# Redesigning a minibinder against a MarR family regulator

The target was a DNA-binding MarR family transcriptional regulator from Geodermatophilaceae.

Target sequence: MAEPGDGRDPGAGLPPWLAEDPAGIPAYALARAGAAVNALFARQLATVGLRPHTFVVLVHLSRASTLTSAELARRLQLTPQSMSALLHGLVDAGWVERPEAVRRGQRVEVHLTAAGHQALLAAGPVLAELGRPAVLGLTESEVATLAGLLERVLDAVQPLAGPGAADGPQPNPGPADIPG

Starting binder sequence: MGEEKTEEEKERDRLFDRALERFTSALAQQNRAENSGDSGDAAIRAILSLVIAESALSLAFFLIEKQ

The two are predicted to dock like this:
Amino acid sequence: MAEPGDGRDPGAGLPPWLAEDPAGIPAYALARAGAAVNALFARQLATVGLRPHTFVVLVHLSRASTLTSAELARRLQLTPQSMSALLHGLVDAGWVERPEAVRRGQRVEVHLTAAGHQALLAAGPVLAELGRPAVLGLTESEVATLAGLLERVLDAVQPLAGPGAADGPQPNPGPADIPG
Amino acid sequence: MGEEKTEEEKERDRLFDRALERFTSALAQQNRAENSGDSGDAAIRAILSLVIAESALSLAFFLIEKQ
């Protein structure tokens, strides 16, 4: 309504970068680039039959000797029902084995099959191709710097995004000096 | 049986595990924001998407080195 006609007093009210180009607003530029890259990564994962949740399950299983469905659900912060459905899909694909419990309460470990290991390895080149400097227009040094900057940005915004900030201790509990 | 990892190998393992933790945590936060009925900021959700993609790329580099 009042618009820009507030008495011809330039320089008041708005930062210059906010008034001119949304691409110059760091948080919004970051949000737009992130959505585009994430959509591209999800599409590339799909070419080898994976989704982010199935991919991360396979990576966790490749790094640990064995995990139970409950441990995976806790790490991924999924309900037991959601985790069970995810694992059924992986079992159906032949990528994961989940032996049936003989007794109630028996520890039933989930582990990666040889085919699951191959599916995980197939994801590496697909995802790495998107990260090559030529594809993203970035050098390897710039990618490394970006990774660190993104971690700092996430640490700054996670407390603002909601309760619990995932499942870890917050890196900055408030005081100036952080113990470590 | 007595092989010891170099300090460089230990550092790469720590970086890989940290990338996995970042990927897992960001994915979980994104999933919670979707289940809570769009209560989160759209810009924050997009930032989480970027962290997910970046950490997946870090994981990809490690997976290729293991081949």

All structures and changes in binding described here were predicted by computation, and none was confirmed by measurement.

## The face of helix 2 and its surroundings

Round 1 made the substitution A53->F in the binder's second helix, where alanine only grazed target V37. In the prediction, the variant looked like a better binder than the starting design, and it became the parent sequence for the next round. F53 rested against target V37 and L130. Its ring probably filled hydrophobic space that a methyl group could not reach.

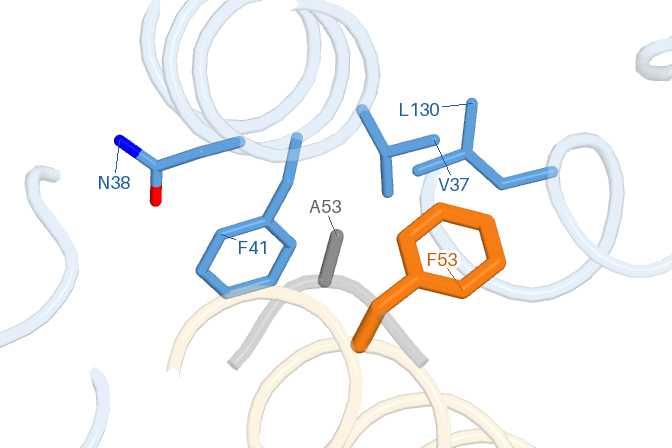
A53->F beside target V37, N38, F41 and L130, with the old side chain gray, the new one orange and target residues blue. Each close-up shows one of several predicted models, with close polar atoms joined by dashes; the text counts only contacts that most of the models share.

Round 2 tried F16->W/I52->K. Binder F16, in helix 1, lay against target V59 and R63, while binder I52 touched target F41. Following these substitutions, the binder was expected to bind less tightly, so neither was kept. W16 had the same partners as before, and K52 added a hydrogen bond to target N38 while staying against F41. Placing a charge beside that ring may have cost more than the bond returned, though the bulkier tryptophan could also be responsible.

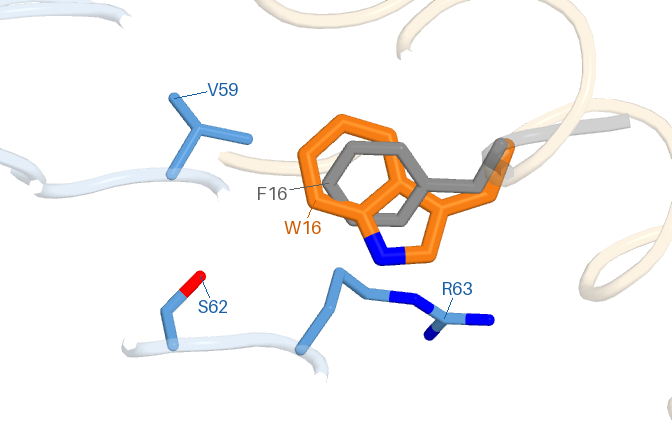
F16->W beside target V59, S62 and R63.

Round 3 introduced A60->V/L63->M toward the end of helix 2. Binder A60 contacted target G124, L127 and A128, and binder L63 contacted target F55, L120 and G124. The variant's predicted binding underperformed that of the parent sequence, which was retained. The binder shifted, both new side chains lost target G124, and M63 kept only F55. Glycine lets a neighbouring helix approach closely, and the branched valine may have obstructed that approach, although its effect cannot be separated from the methionine's.

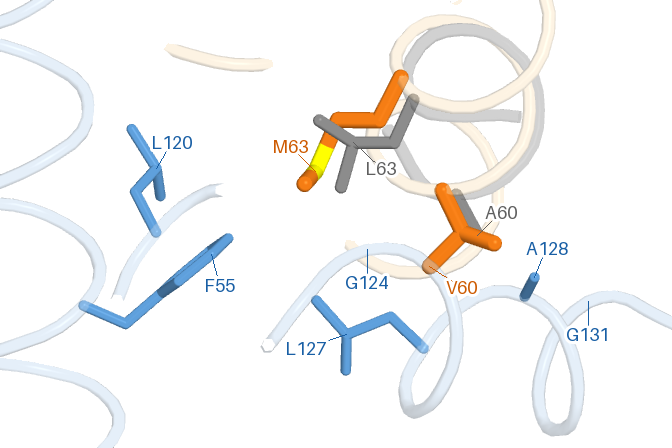
A60->V/L63->M near target F55, L120, G124, L127 and A128, with the old binder laid onto the new pose.

Round 4 combined D41->G/L50->F in helix 2. Binder D41 had no lasting contact with the target, whereas binder L50 touched target V37 and L150. The variant was predicted to be a far better binder than the parent sequence, and both substitutions were carried forward. F50 kept the leucine's partners and also reached target A33 and G34, while G41 stayed out of contact. Such small target residues leave room for a flat ring, making F50 the likelier cause, but neither substitution was tried alone.

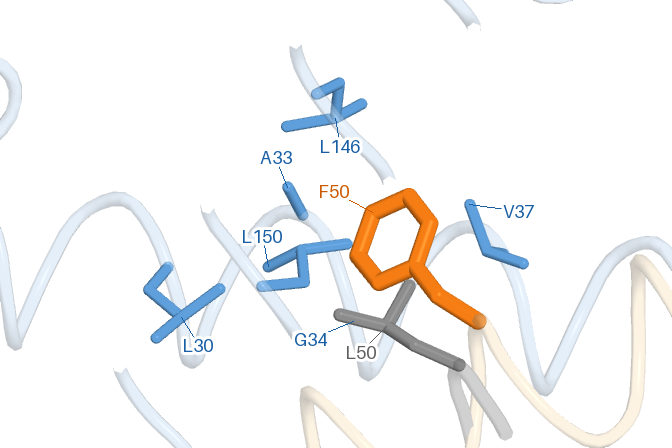
L50->F among target L30, A33, G34, V37, L146 and L150.

## The surface around target L30, V37 and F41

Round 5 tested E34->L/F53->T. Binder E34 had no consistent partner on the target, and binder F53 lay against target V37 and L130. As modelled, this looked like a far worse binder than the parent sequence, and it was dropped. L34 found no partner either, while T53 merely brushed target V37, F41 and L130. The short, polar threonine probably left much of the ring's space empty, though a contribution from L34 could not be excluded.

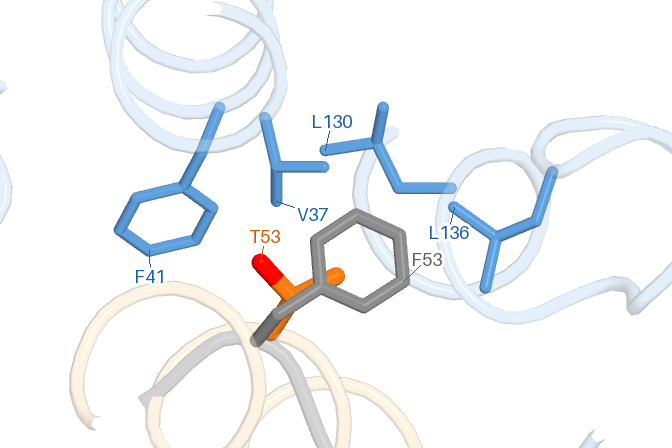
F53->T beside target V37, F41, L130 and L136.

Round 6 made I47->E, replacing an isoleucine nestled among target L30, L150, V153 and L154. Following the substitution, the binder was predicted to hold the target less tightly, and the parent sequence stood. E47 made no stable contact, the binder moved, and its nearby I44 and A46 lost contacts too. A carboxylate is costly to remove from water, and this hydrophobic patch presumably offered nothing in return.

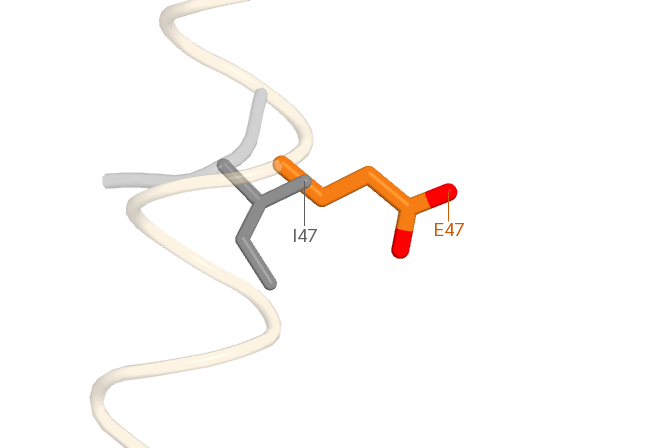
I47->E, with the old binder laid onto the new pose and no target residue close enough to draw.

Round 7 tried F53->S alone, again replacing the ring that met target V37 and L130. The variant's computed binding fell far below that of the parent sequence, so F53 stayed. Serine only skimmed target V37, N38 and F41, and binder L57 lost target L130, as it had with threonine. This round isolated position 53: together with the alanine and threonine results, it suggested that the site needed a large hydrophobic side chain.

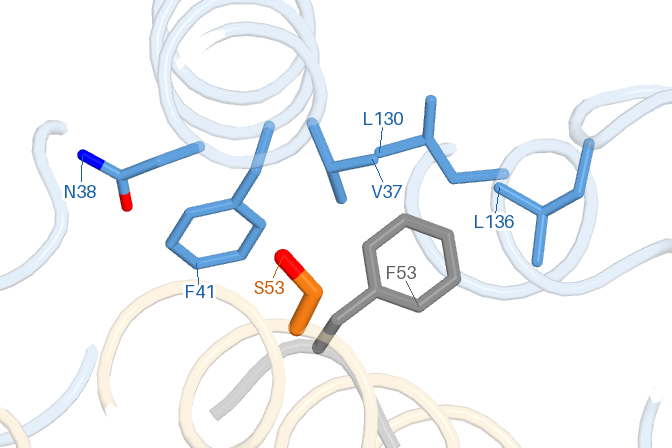
F53->S beside target V37, N38, F41, L130 and L136.

Round 8 introduced A56->L one helical turn further along, where alanine touched target F41. Against this target, the variant was predicted to be a much worse binder than the parent sequence and was discarded. L56 reached target L127 and L130 as well as F41, so the contacts alone did not explain the loss. The leucine may have crowded a gap suited to a methyl group, since touching more residues need not mean fitting well.

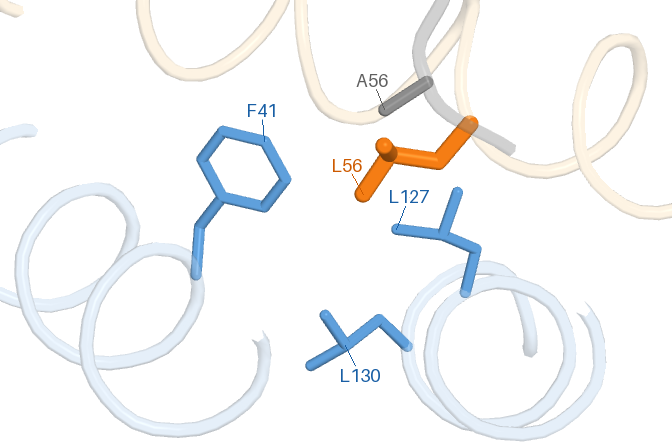
A56->L beside target F41, L127 and L130.

## The target helix through G124 and G131

Round 9 paired L20->S/A60->L. Binder L20 lay against target V59, H60 and R63, and binder A60 against target G124 and L127. The variant looked like a far worse binder in the prediction, and the parent sequence was kept. No reliable bound arrangement emerged, so new contacts could not be assigned. Serine may have removed useful hydrophobic surface from helix 1, leucine may have crowded helix 2, or both.

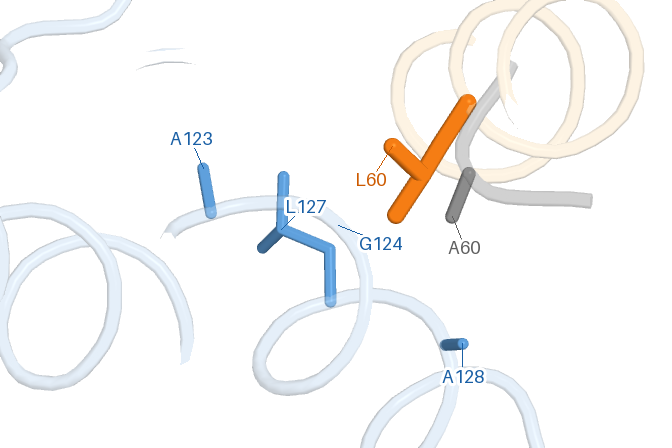
A60->L with target A123, G124, L127 and A128.

Round 10 made D13->E/L57->F. Binder D13 formed a salt bridge and a backbone hydrogen bond with target R63, while binder L57 touched target L130 and G131. Following these substitutions, binding was expected to be weaker, and neither was adopted. E13 kept the salt bridge without the hydrogen bond, and F57 kept target G131 but exchanged L130 for A128. The ring may have been too large for the leucine's place, though the lost bond could also have mattered.

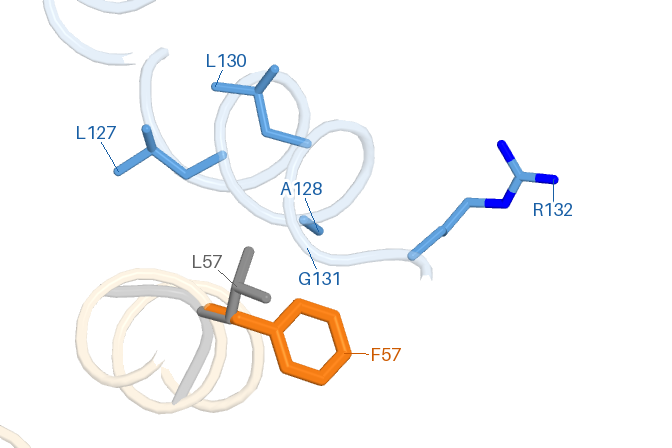
L57->F beside target L127, A128, L130, G131 and R132.

Round 11 tested A46->L/A60->R. Binder A46 sat against target L30 and A31, and binder A60 against target G124 and L127. The variant's modelled binding greatly underperformed that of the parent sequence, so both alanines remained. L46 now met target A31 and A35, and R60 met target L127 and A128. As with valine, position 60 lost target G124 and binder I64 lost target P125. This suggested that bulk at 60 pried the helices apart, although every enlargement there came with another substitution.

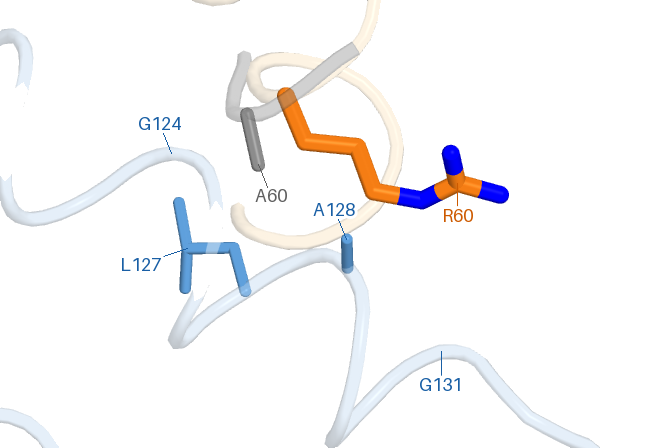
A60->R beside target G124, L127, A128 and G131.

Round 12 combined G2->E/L57->V. Binder G2, in the N-terminal loop, made no persistent target contact, and binder L57 lay against target L130 and G131. The variant was computed to be a better binder and became the parent sequence. E2 remained out of contact, V57 kept the leucine's partners, and binder F61 gained target A128. A shorter side chain may have let the helices settle together, consistent with the phenylalanine result, but the valine's share was not isolated.

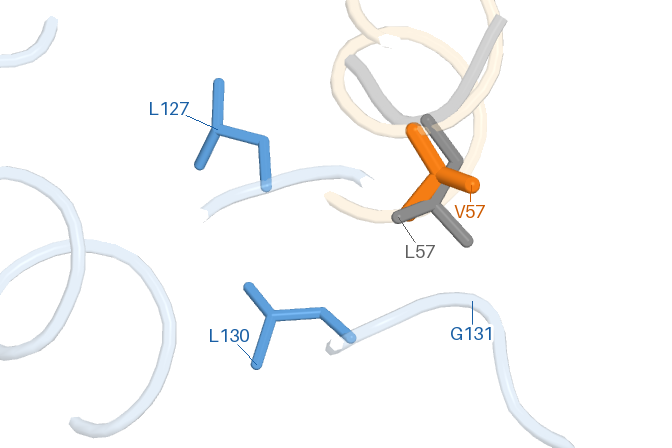
L57->V beside target L127, L130 and G131.

## Helix 1 and the ends of helix 2

Round 13 introduced Q30->F/I47->V. Binder Q30 grazed target N38, while binder I47 contacted target L30, L150, V153 and L154. In the prediction, the variant looked neither better nor worse than the parent sequence, which was retained. F30 still only grazed N38, and V47 kept the isoleucine's partners except L30. Set beside the glutamate result, this suggested that hydrophobic character mattered more at position 47 than exact size.

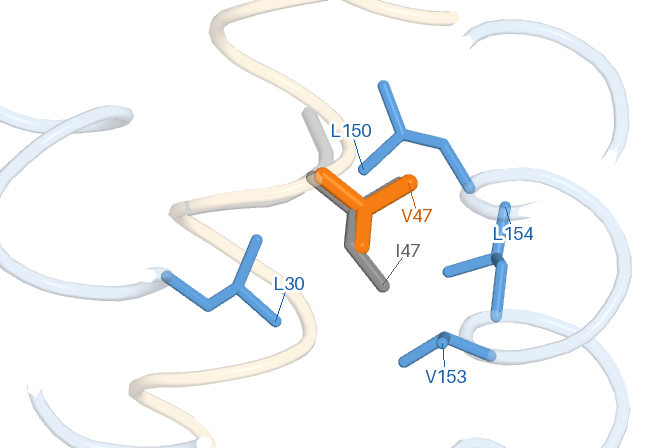
I47->V among target L30, L150, V153 and L154.

Round 14 tried E54->R/I64->V. Binder E54 had no regular target partner, and binder I64 covered target G124 and P125. Following these substitutions, the binder was predicted to bind less tightly, and both were dropped. R54 reached target A147 and V64 kept the isoleucine's partners, but binder F61 lost target A128. These modest changes did not reveal whether the charge reversal or the shorter side chain was responsible.

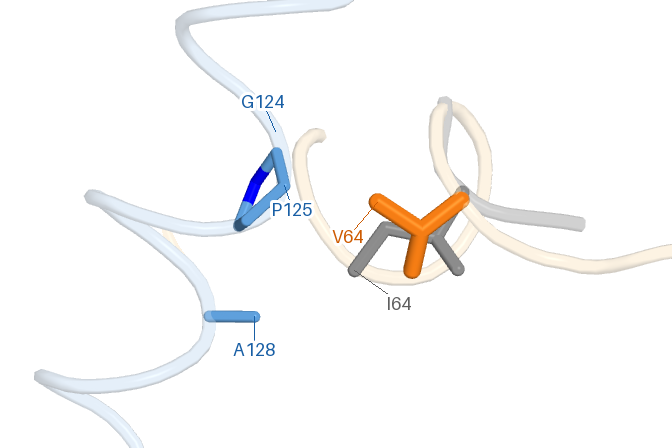
I64->V beside target G124, P125 and A128.

Round 15 made Q30->L/N35->T in helix 1. Binder Q30 lightly touched target N38, and binder N35 brushed target loop residues N172 and P173. The variant's predicted binding paralleled that of the parent sequence, which stayed in place. L30 remained at the fringe of N38, and T35 made no lasting contact. Both positions were probably too peripheral for their chemistry to matter much.

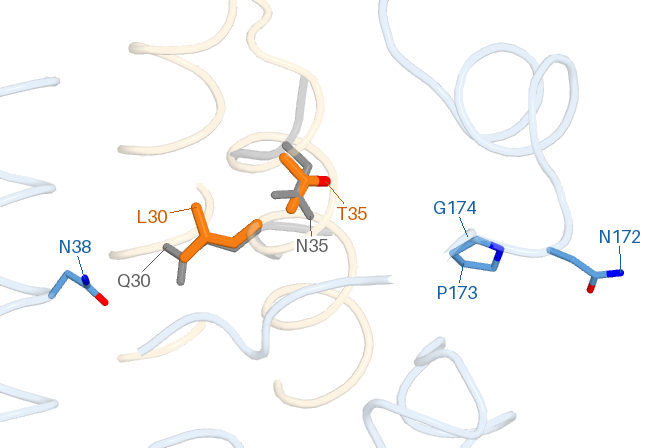
Q30->L/N35->T with target N38, N172, P173 and G174.

Round 16 tested D13->E/F23->Y. Binder D13 formed a salt bridge with target R63, and binder F23 nestled against target F41, F55 and V56. The variant was modelled to be about as good a binder as the parent sequence and was not adopted. Y23 kept the ring's partners and added target P52, hydrogen bonding to its backbone, while E13 only brushed R63. The new bond may have offset the lost salt bridge, or neither may have mattered much.

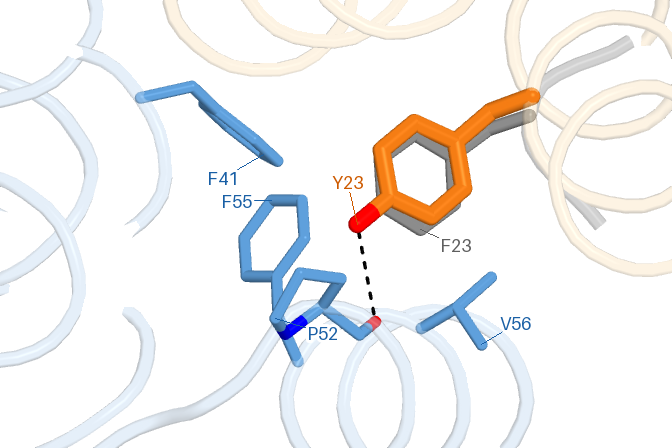
F23->Y beside target F41, P52, F55 and V56.

## The interface as a whole

The best design was the parent sequence established in round 12, carrying G2->E/D41->G/L50->F/A53->F/L57->V. It was predicted to bind far better than the starting design, and its interface was modelled with confidence.

Final binder sequence: MEEEKTEEEKERDRLFDRALERFTSALAQQNRAENSGDSGGAAIRAILSFVIFESAVSLAFFLIEKQ

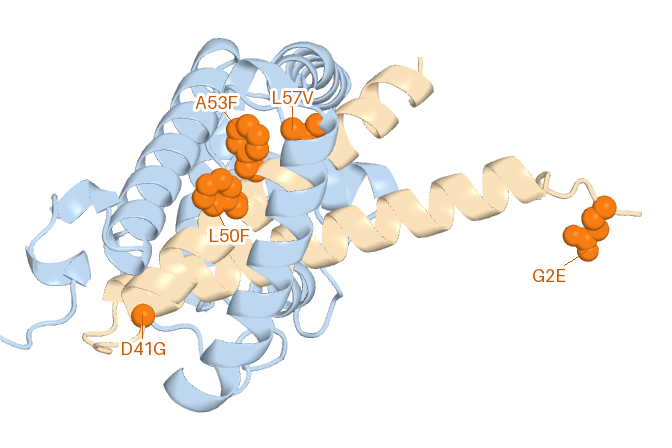
The final complex, with the target pale blue, the binder pale orange and side chains that differ from the start as orange spheres.

The predictions favored a hydrophobic face on binder helix 2, with side chains sized to the target surface. The clearest requirement was a large hydrophobic residue such as F53 against target V37 and L130. The favored design also had F50 over target A33 and G34 and a compact V57 against target L130 and G131, though each arrived with a second substitution. Binder position 47 suited isoleucine and appeared to tolerate valine, while 56 and 60 did best as alanine.

On helix 1, binder F16, L20 and F23 covered the target surface around F55, V56 and V59, and binder D13 and D17 formed salt bridges with target R63. None of these was tested alone, and the substitutions at binder positions 30 and 35 brought no predicted gain.

The predictions argued most directly against a small polar residue at binder position 53, a negative charge at 47 and added bulk at 56. Paired substitutions also cautioned against enlarging 57 or 60, where the binder lay close to target G131 and G124.